# Side-chain changes in a minibinder against a putative cyanobacterial endonuclease

The target was a putative restriction endonuclease domain-containing protein from Cyanophyceae. Its site comprised an exposed strand edge, an adjoining hydrophobic patch, and flanking loops and helices rich in polar and acidic residues.

Target sequence: MTQAIVTTTETVNNPISSESSISKPEEQLLWASSDLELMPNNGNRYEIINGELYVTRAPHNKHQKTCGRFFTVLDVWSRATKLGEAEIGAGLIFGDNDDVIPDVIWMSKEKYAALIDDTGHFRGAPELVIEVLSSGTDNEKRDRQVKLKLYSNHGVLEYWIADWRTKQIEIYRRENGILKLAMTLFNSDTLTSPLLPEFSCLISQLFE

Starting 70-residue minibinder: MTDEIAMLAPEEDLLAKFVKKKGGSMTVTFRKGSQEETVNITPDMPLSDIRDEAEAAIEEVVAGAEAEAQ

Initially, the binder's first strand and the following loop formed backbone hydrogen bonds with target Val55, Leu53, Leu29 and Glu27, while its first helix lay against target Trp31, Leu38, Met39 and Pro40. Each candidate was compared with the parent, the best design at that point. All structures, and all gains or losses in binding, were computational estimates rather than measurements.

## 1. Lys22→Arg

Taken on its own, Lys22→Arg appeared to disfavor predicted binding strongly. In the loop after the binder's first strand, Lys22 had rested against target Glu27 and Leu29 and shared a backbone hydrogen bond with Glu27. The candidate could not be placed reliably. Since the charge was conserved, the broader guanidinium group may have fitted poorly.

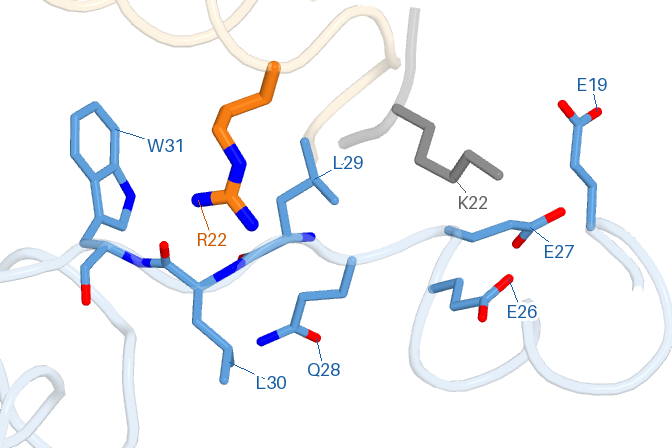
Lys22→Arg laid onto the parent's pose near target Glu27 and Leu29, with the old side chain gray, the new one orange and target residues blue. Dashes in these pictures mark polar contacts in a single prediction; the discussion ignores those that don't recur across predictions.

## 2. Phe18→Tyr + Arg31→Asn + Ser34→Thr

For the Phe18→Tyr + Arg31→Asn + Ser34→Thr variant, predicted binding deteriorated sharply. Binder Phe18, in the first strand, had nestled among target Trp31, Leu53 and Val55. Second-strand Arg31 had formed a salt bridge with target Asp143, and loop residue Ser34 had grazed target Asn139. No dependable pose emerged. Burying a hydroxyl in the hydrophobic patch was one plausible cost, although no change was isolated.

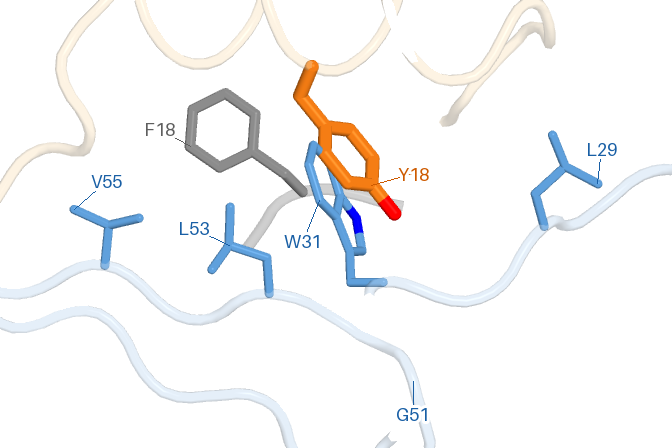
Phe18→Tyr laid onto the parent's pose among target Trp31, Leu53 and Val55.

## 3. Lys21→Tyr

For Lys21→Tyr, binding was expected to rise, and the candidate became the parent. At the end of the binder's first strand, lysine had only brushed target Glu27, Gln28 and Leu29, whereas tyrosine packed against Glu26, Glu27 and Gln28. Despite its acidity, this loop seemed better served by a broad ring than by a flexible cation. The pose shifted, adding a hydrogen bond from binder Ser25 to target Glu26 and bringing binder Met26 against target Trp31.

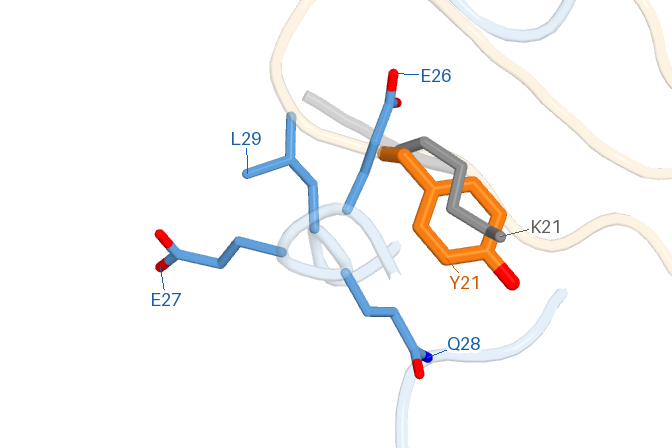
Lys21→Tyr beside target Glu26, Glu27 and Gln28, with the old binder laid onto the new pose.

## 4. Ile41→Thr + Pro43→Gln

The Ile41→Thr + Pro43→Gln mutant was predicted to bind far less avidly than the parent. Neither Ile41, in the binder's third strand, nor Pro43, in the next loop, had touched the target consistently, so contacts did not explain why the pose became uncertain. The binder's own fold may have suffered.

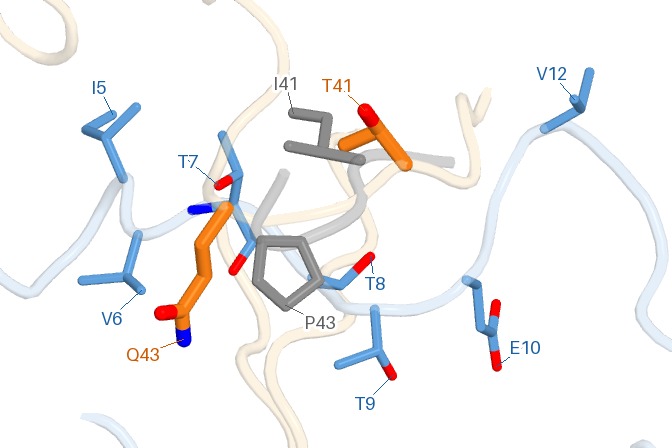
Ile41→Thr + Pro43→Gln laid onto the parent's pose, with target Ile5 to Glu10.

## 5. Asp13→Ser + Gly23→His

Taken together, Asp13→Ser + Gly23→His appeared to disfavor modelled binding heavily. Both positions lay in binder loops, where Asp13 had leaned on target Ser135 and Gly23 had lacked a steady partner. No trustworthy complex resulted. Losing either the carboxylate or glycine's backbone freedom could have been responsible.

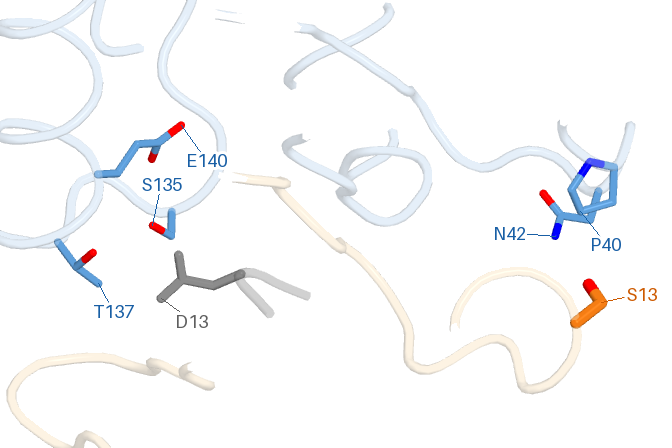
Asp13→Ser laid onto the parent's pose near target Ser135, Thr137 and Glu140.

## 6. Ala6→Arg + Phe18→Gly

For the Ala6→Arg + Phe18→Gly variant, computed binding deteriorated greatly. Ala6, in the binder's first helix, had scarcely reached target Asn42. Glycine at position 18 removed the ring that had covered target Trp31, Leu53 and Val55, and may have loosened the strand pairing. This offered a likely reason for the unresolved pose, though the arginine could have contributed.

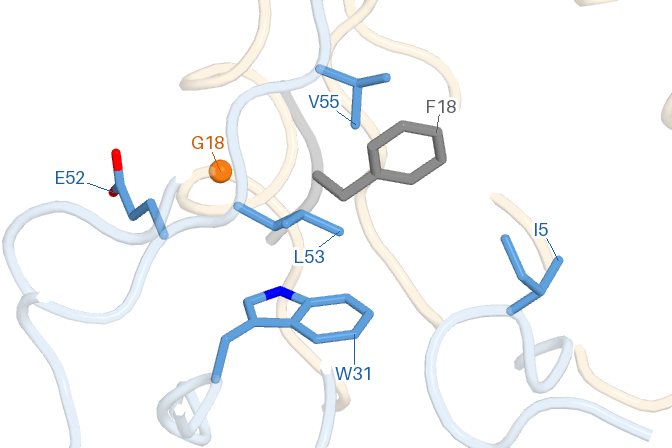
Phe18→Gly laid onto the parent's pose beside target Trp31, Leu53 and Val55.

## 7. Ile50→His

For Ile50→His, binding was expected to fall. Neither residue at this position in the binder's second helix made lasting target contact, yet the pose moved. Binder Asp13 gained contacts with target Arg57 and Ser134, binder Leu14 replaced Leu15 against target Tyr54, and binder Ile5 left target Met39. The effect was presumably indirect, perhaps through altered packing inside the binder.

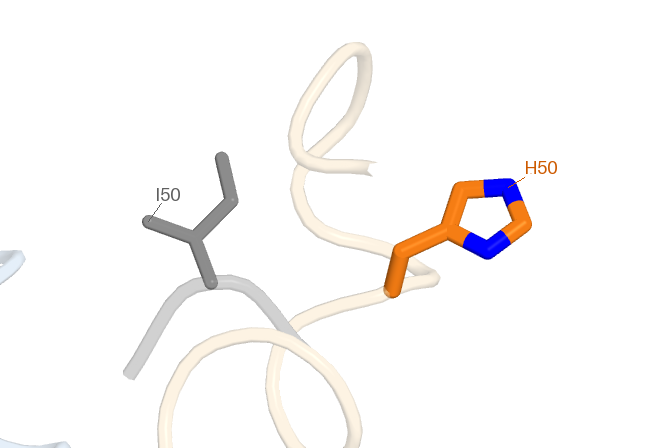
Ile50→His, with the old binder laid onto the new pose and no target residue close enough to draw.

## 8. Val19→Lys

The Val19→Lys mutant was predicted to bind much less avidly than the parent. Binder Val19 had packed against target Gln28 and Glu52 from within the first strand. Although lysine might have paired with that glutamate, no credible pose formed. Valine's compact, β-branched shape, which favors strands, probably mattered more than complementary charge.

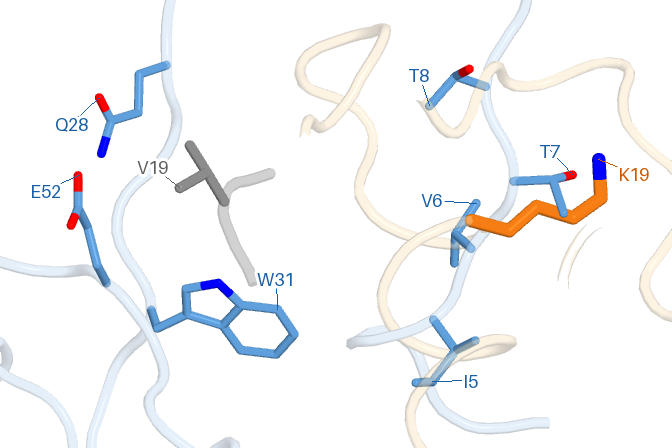
Val19→Lys laid onto the parent's pose near target Gln28 and Glu52.

## 9. Asp13→Leu

On its own, Asp13→Leu appeared to disfavor predicted binding strongly. The binder's loop aspartate had lain against target Ser135, and with leucine the binder had no reliable placement. Because the two side chains are similarly branched, the result suggested that this polar surface preferred the carboxylate, consistent with the earlier serine-bearing candidate.

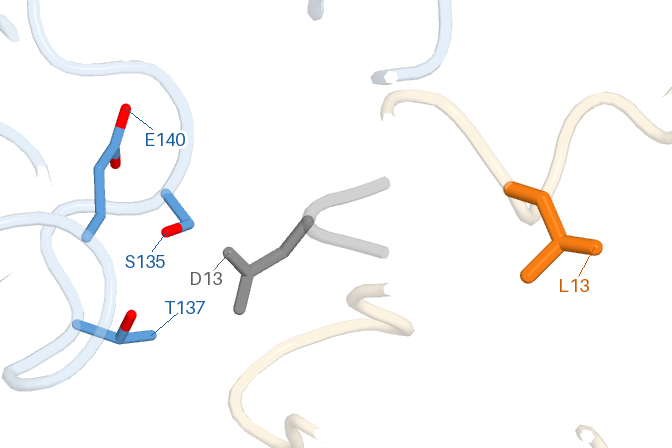
Asp13→Leu laid onto the parent's pose near target Ser135, Thr137 and Glu140.

## 10. Ala6→Asn + Leu14→Ser + Ala16→Phe

For the Ala6→Asn + Leu14→Ser + Ala16→Phe variant, modelled binding deteriorated severely. Binder Ala6 had only skimmed target Asn42, as loop residue Leu14 had skimmed target Val55 to Arg57, but first-strand Ala16 had paired with the backbone of target Val55. The new pose was uncertain. A bulky ring may have crowded the paired strands, although its effect was not separated from the others.

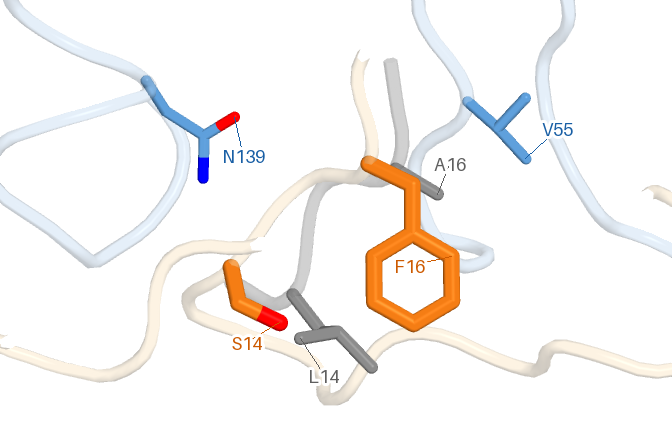
Ala16→Phe + Leu14→Ser with target Val55 and Asn139.

## 11. Leu15→Ile + Ser25→Lys + Gly33→Tyr

For Leu15→Ile + Ser25→Lys + Gly33→Tyr, binding was expected to fall steeply. The pose shifted, and binder residue 15, in the first strand, left target Tyr54 and Thr56 for Asn139 and Asp143. Loop residue 33 lost its backbone hydrogen bond to target Asn139. In the second strand, Lys25 turned a hydrogen bond with target Glu26 into a salt bridge, which apparently could not offset the disruption.

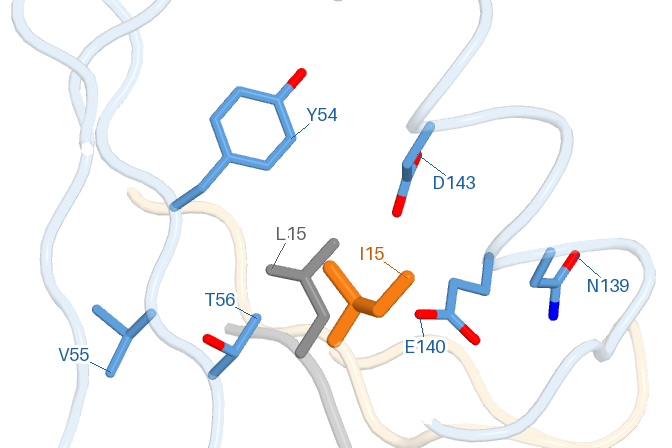
Leu15→Ile with target Tyr54, Thr56, Asn139 and Asp143.

## 12. Ser25→Ala + Glu37→Arg + Pro43→Ser

The Ser25→Ala + Glu37→Arg + Pro43→Ser mutant was predicted to bind more avidly than the parent, and all three changes were carried forward. Binder residue 25 gave up its hydrogen bond to target Glu26, while third-strand residue 37 and loop residue 43 remained without steady partners in the shifted pose. Direct contacts therefore did not explain the gain, though a less negative binder may have suited the acidic site.

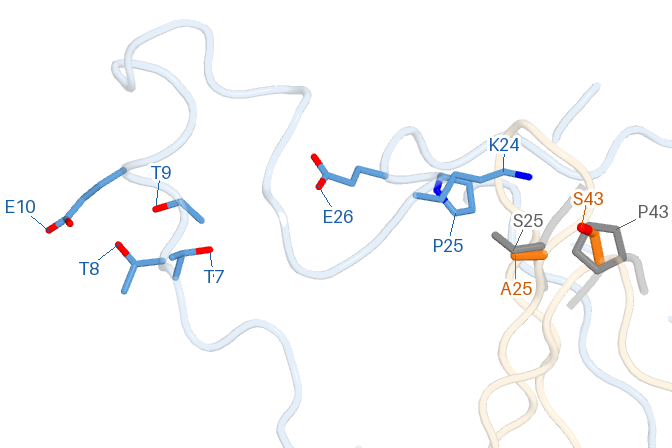
Ser25→Ala + Pro43→Ser with target Thr7 to Glu10 and Lys24 to Glu26.

## 13. Pro10→Thr + Arg31→Ser

Taken together, Pro10→Thr + Arg31→Ser appeared to favor predicted binding strongly, and this candidate became the parent. In the loop after the binder's first helix, Pro10 had contacted target Val55 and Thr56 and made a backbone hydrogen bond to Arg57; threonine simply rested on Arg57. Binder residue 31 exchanged its contact with target Asn139 and salt bridge with Asp143 for packing and a hydrogen bond with Asp138.

Elsewhere, binder Asp13 traded a hydrogen bond with target Ser134 for bonds with Ser135 and Asn139, and binder Met7 reached target Asn42. Binder Lys17 lost its packing against target Glu52, and binder Gly33 its bond to Asn139. The small serine may have let the binder settle against the target helix, but neither change could be credited alone.

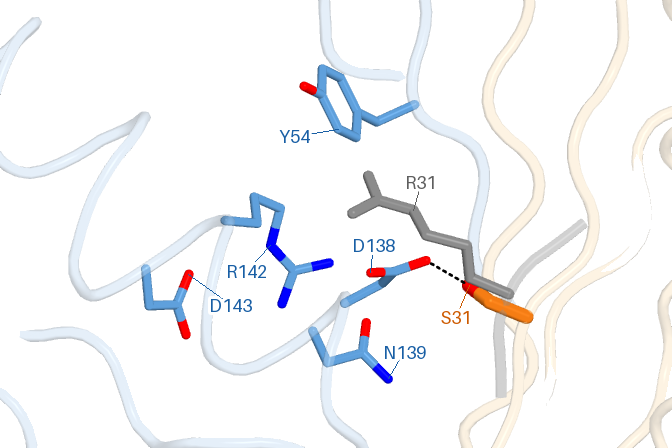
Arg31→Ser beside target Asp138, Asn139 and Asp143.

## 14. Glu11→Asp + Leu14→Val + Ser31→Asn

For the Glu11→Asp + Leu14→Val + Ser31→Asn variant, computed binding deteriorated sharply. In the binder's loop, Asp11 gained a salt bridge with target Arg57, while Val14 only grazed target Asn139. Binder residue 31 lost its hold on target Asp138. As the pose shifted, the first helix also changed partners, leaving target Pro40 and Asn42. These losses may have outweighed the new ion pair.

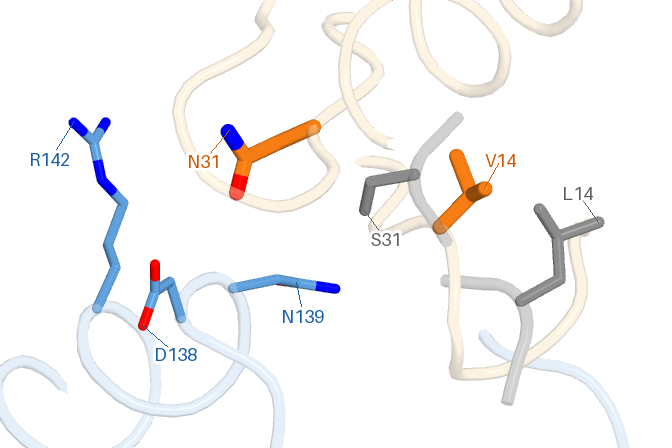
Ser31→Asn + Leu14→Val near target Asp138, Asn139 and Arg142.

## 15. Phe18→Ile + Tyr21→Ile

For Phe18→Ile + Tyr21→Ile, binding was expected to fall greatly. The binder adopted a different pose, in which Ile18 met target Trp31 and Leu38 without the backbone pairing to Leu53. Binder Ile21 left target Glu26 to Gln28 and hardly reached Leu38. Hydrophobicity and strand preference thus seemed insufficient to replace the two aromatic rings together.

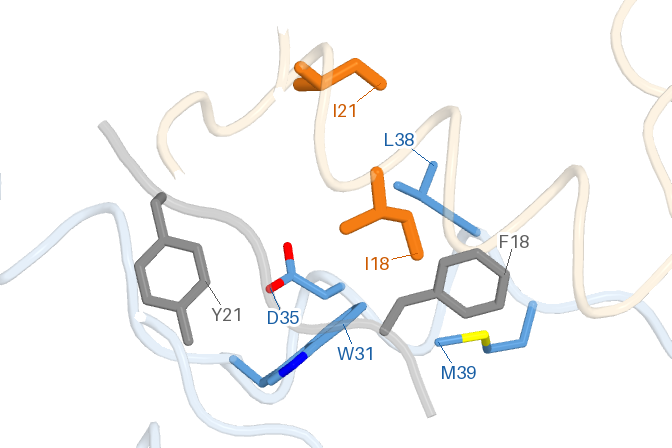
Phe18→Ile + Tyr21→Ile near target Trp31 and Leu38, with the old binder laid onto the new pose.

## 16. Thr2→Val + Lys20→Pro

The Thr2→Val + Lys20→Pro mutant was predicted to bind far less avidly than the parent. In the binder's first helix, residue 2 kept target Trp31 but lost Met39. First-strand Pro20 retained packing against target Leu29 and Trp31 and a backbone bond with Leu29, but forfeited the salt bridge to Asp35. In the shifted pose, binder Thr10 gained target Asn44 and Val55, while binder Asp13 lost its bonds to Ser135 and Asn139. The missing charge and proline's constrained backbone were plausible, unisolated causes.

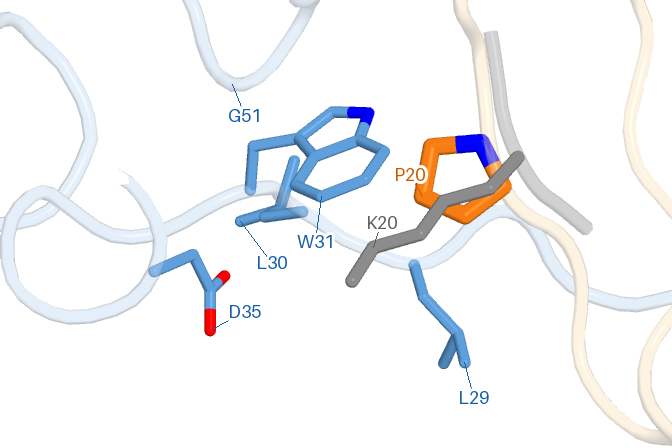
Lys20→Pro beside target Leu29, Trp31 and Asp35.

## 17. Leu15→Gly + Ala16→Phe + Gly33→Leu

In combination, Leu15→Gly + Ala16→Phe + Gly33→Leu appeared to disfavor modelled binding heavily. Binder Leu15 had packed against target Tyr54, Asp138 and Asn139, while Ala16 and Gly33 had formed backbone bonds with target Val55 and Thr137, respectively. The candidate found no convincing pose, possibly because the changes removed a packing side chain and added bulk where the backbones approached closely.

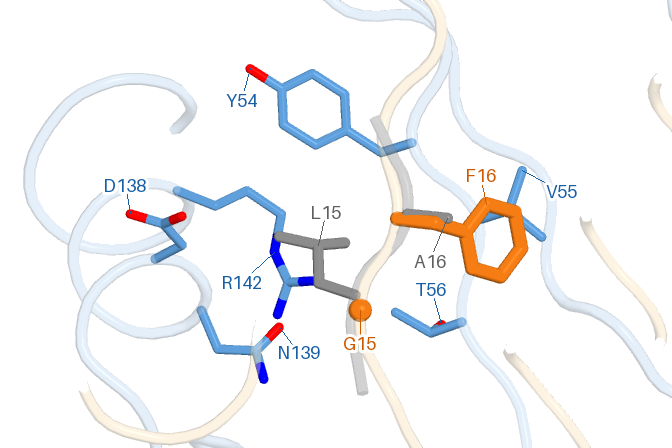
Leu15→Gly + Ala16→Phe laid onto the parent's pose near target Tyr54, Val55, Asp138 and Asn139.

## The final design and the target's preferences

The best design was candidate 13, which carried Pro10→Thr + Lys21→Tyr + Ser25→Ala + Arg31→Ser + Glu37→Arg + Pro43→Ser. Its interface was modelled with confidence, and it was predicted to bind far better than the start.

Final sequence: MTDEIAMLATEEDLLAKFVKYKGGAMTVTFSKGSQERTVNITSDMPLSDIRDEAEAAIEEVVAGAEAEAQ

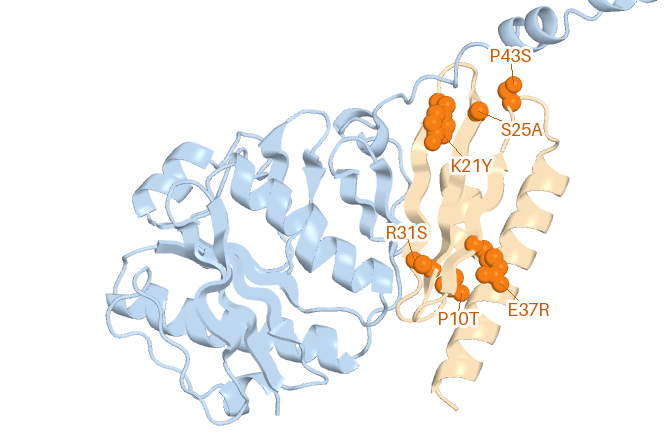
The whole final complex, with the target pale blue, the binder pale orange and side chains that differ from the start as orange spheres.

The predictions favored a binder whose residues 15 to 22 ran along target Glu52 to Val55 and Glu27 to Trp31, secured by backbone hydrogen bonds. The preferred side chains were leucine at 15, a small residue at 16, phenylalanine at 18 in the hydrophobic patch, compact valine at 19 and tyrosine at 21 against the acidic loop. Binder Lys17 and Lys20 paired with target Glu52 and Asp35, and lysine was preferred to arginine at 22.

At the neighboring polar surface, the predictions favored acidic or small residues. Binder Glu12 and Asp13 formed salt bridges with target Arg165, Ser31 bonded to target Asp138, and Gly33 met the backbone of target Thr137.

Single changes argued against leucine at 13, lysine at 19, arginine at 22 and histidine at 50, even though the last lay outside the interface. Combined changes argued less directly against replacing Phe18, adding bulk at 16 or 33, or placing proline at 20. They also suggested that an extra salt bridge was a poor exchange for established packing and hydrogen bonds.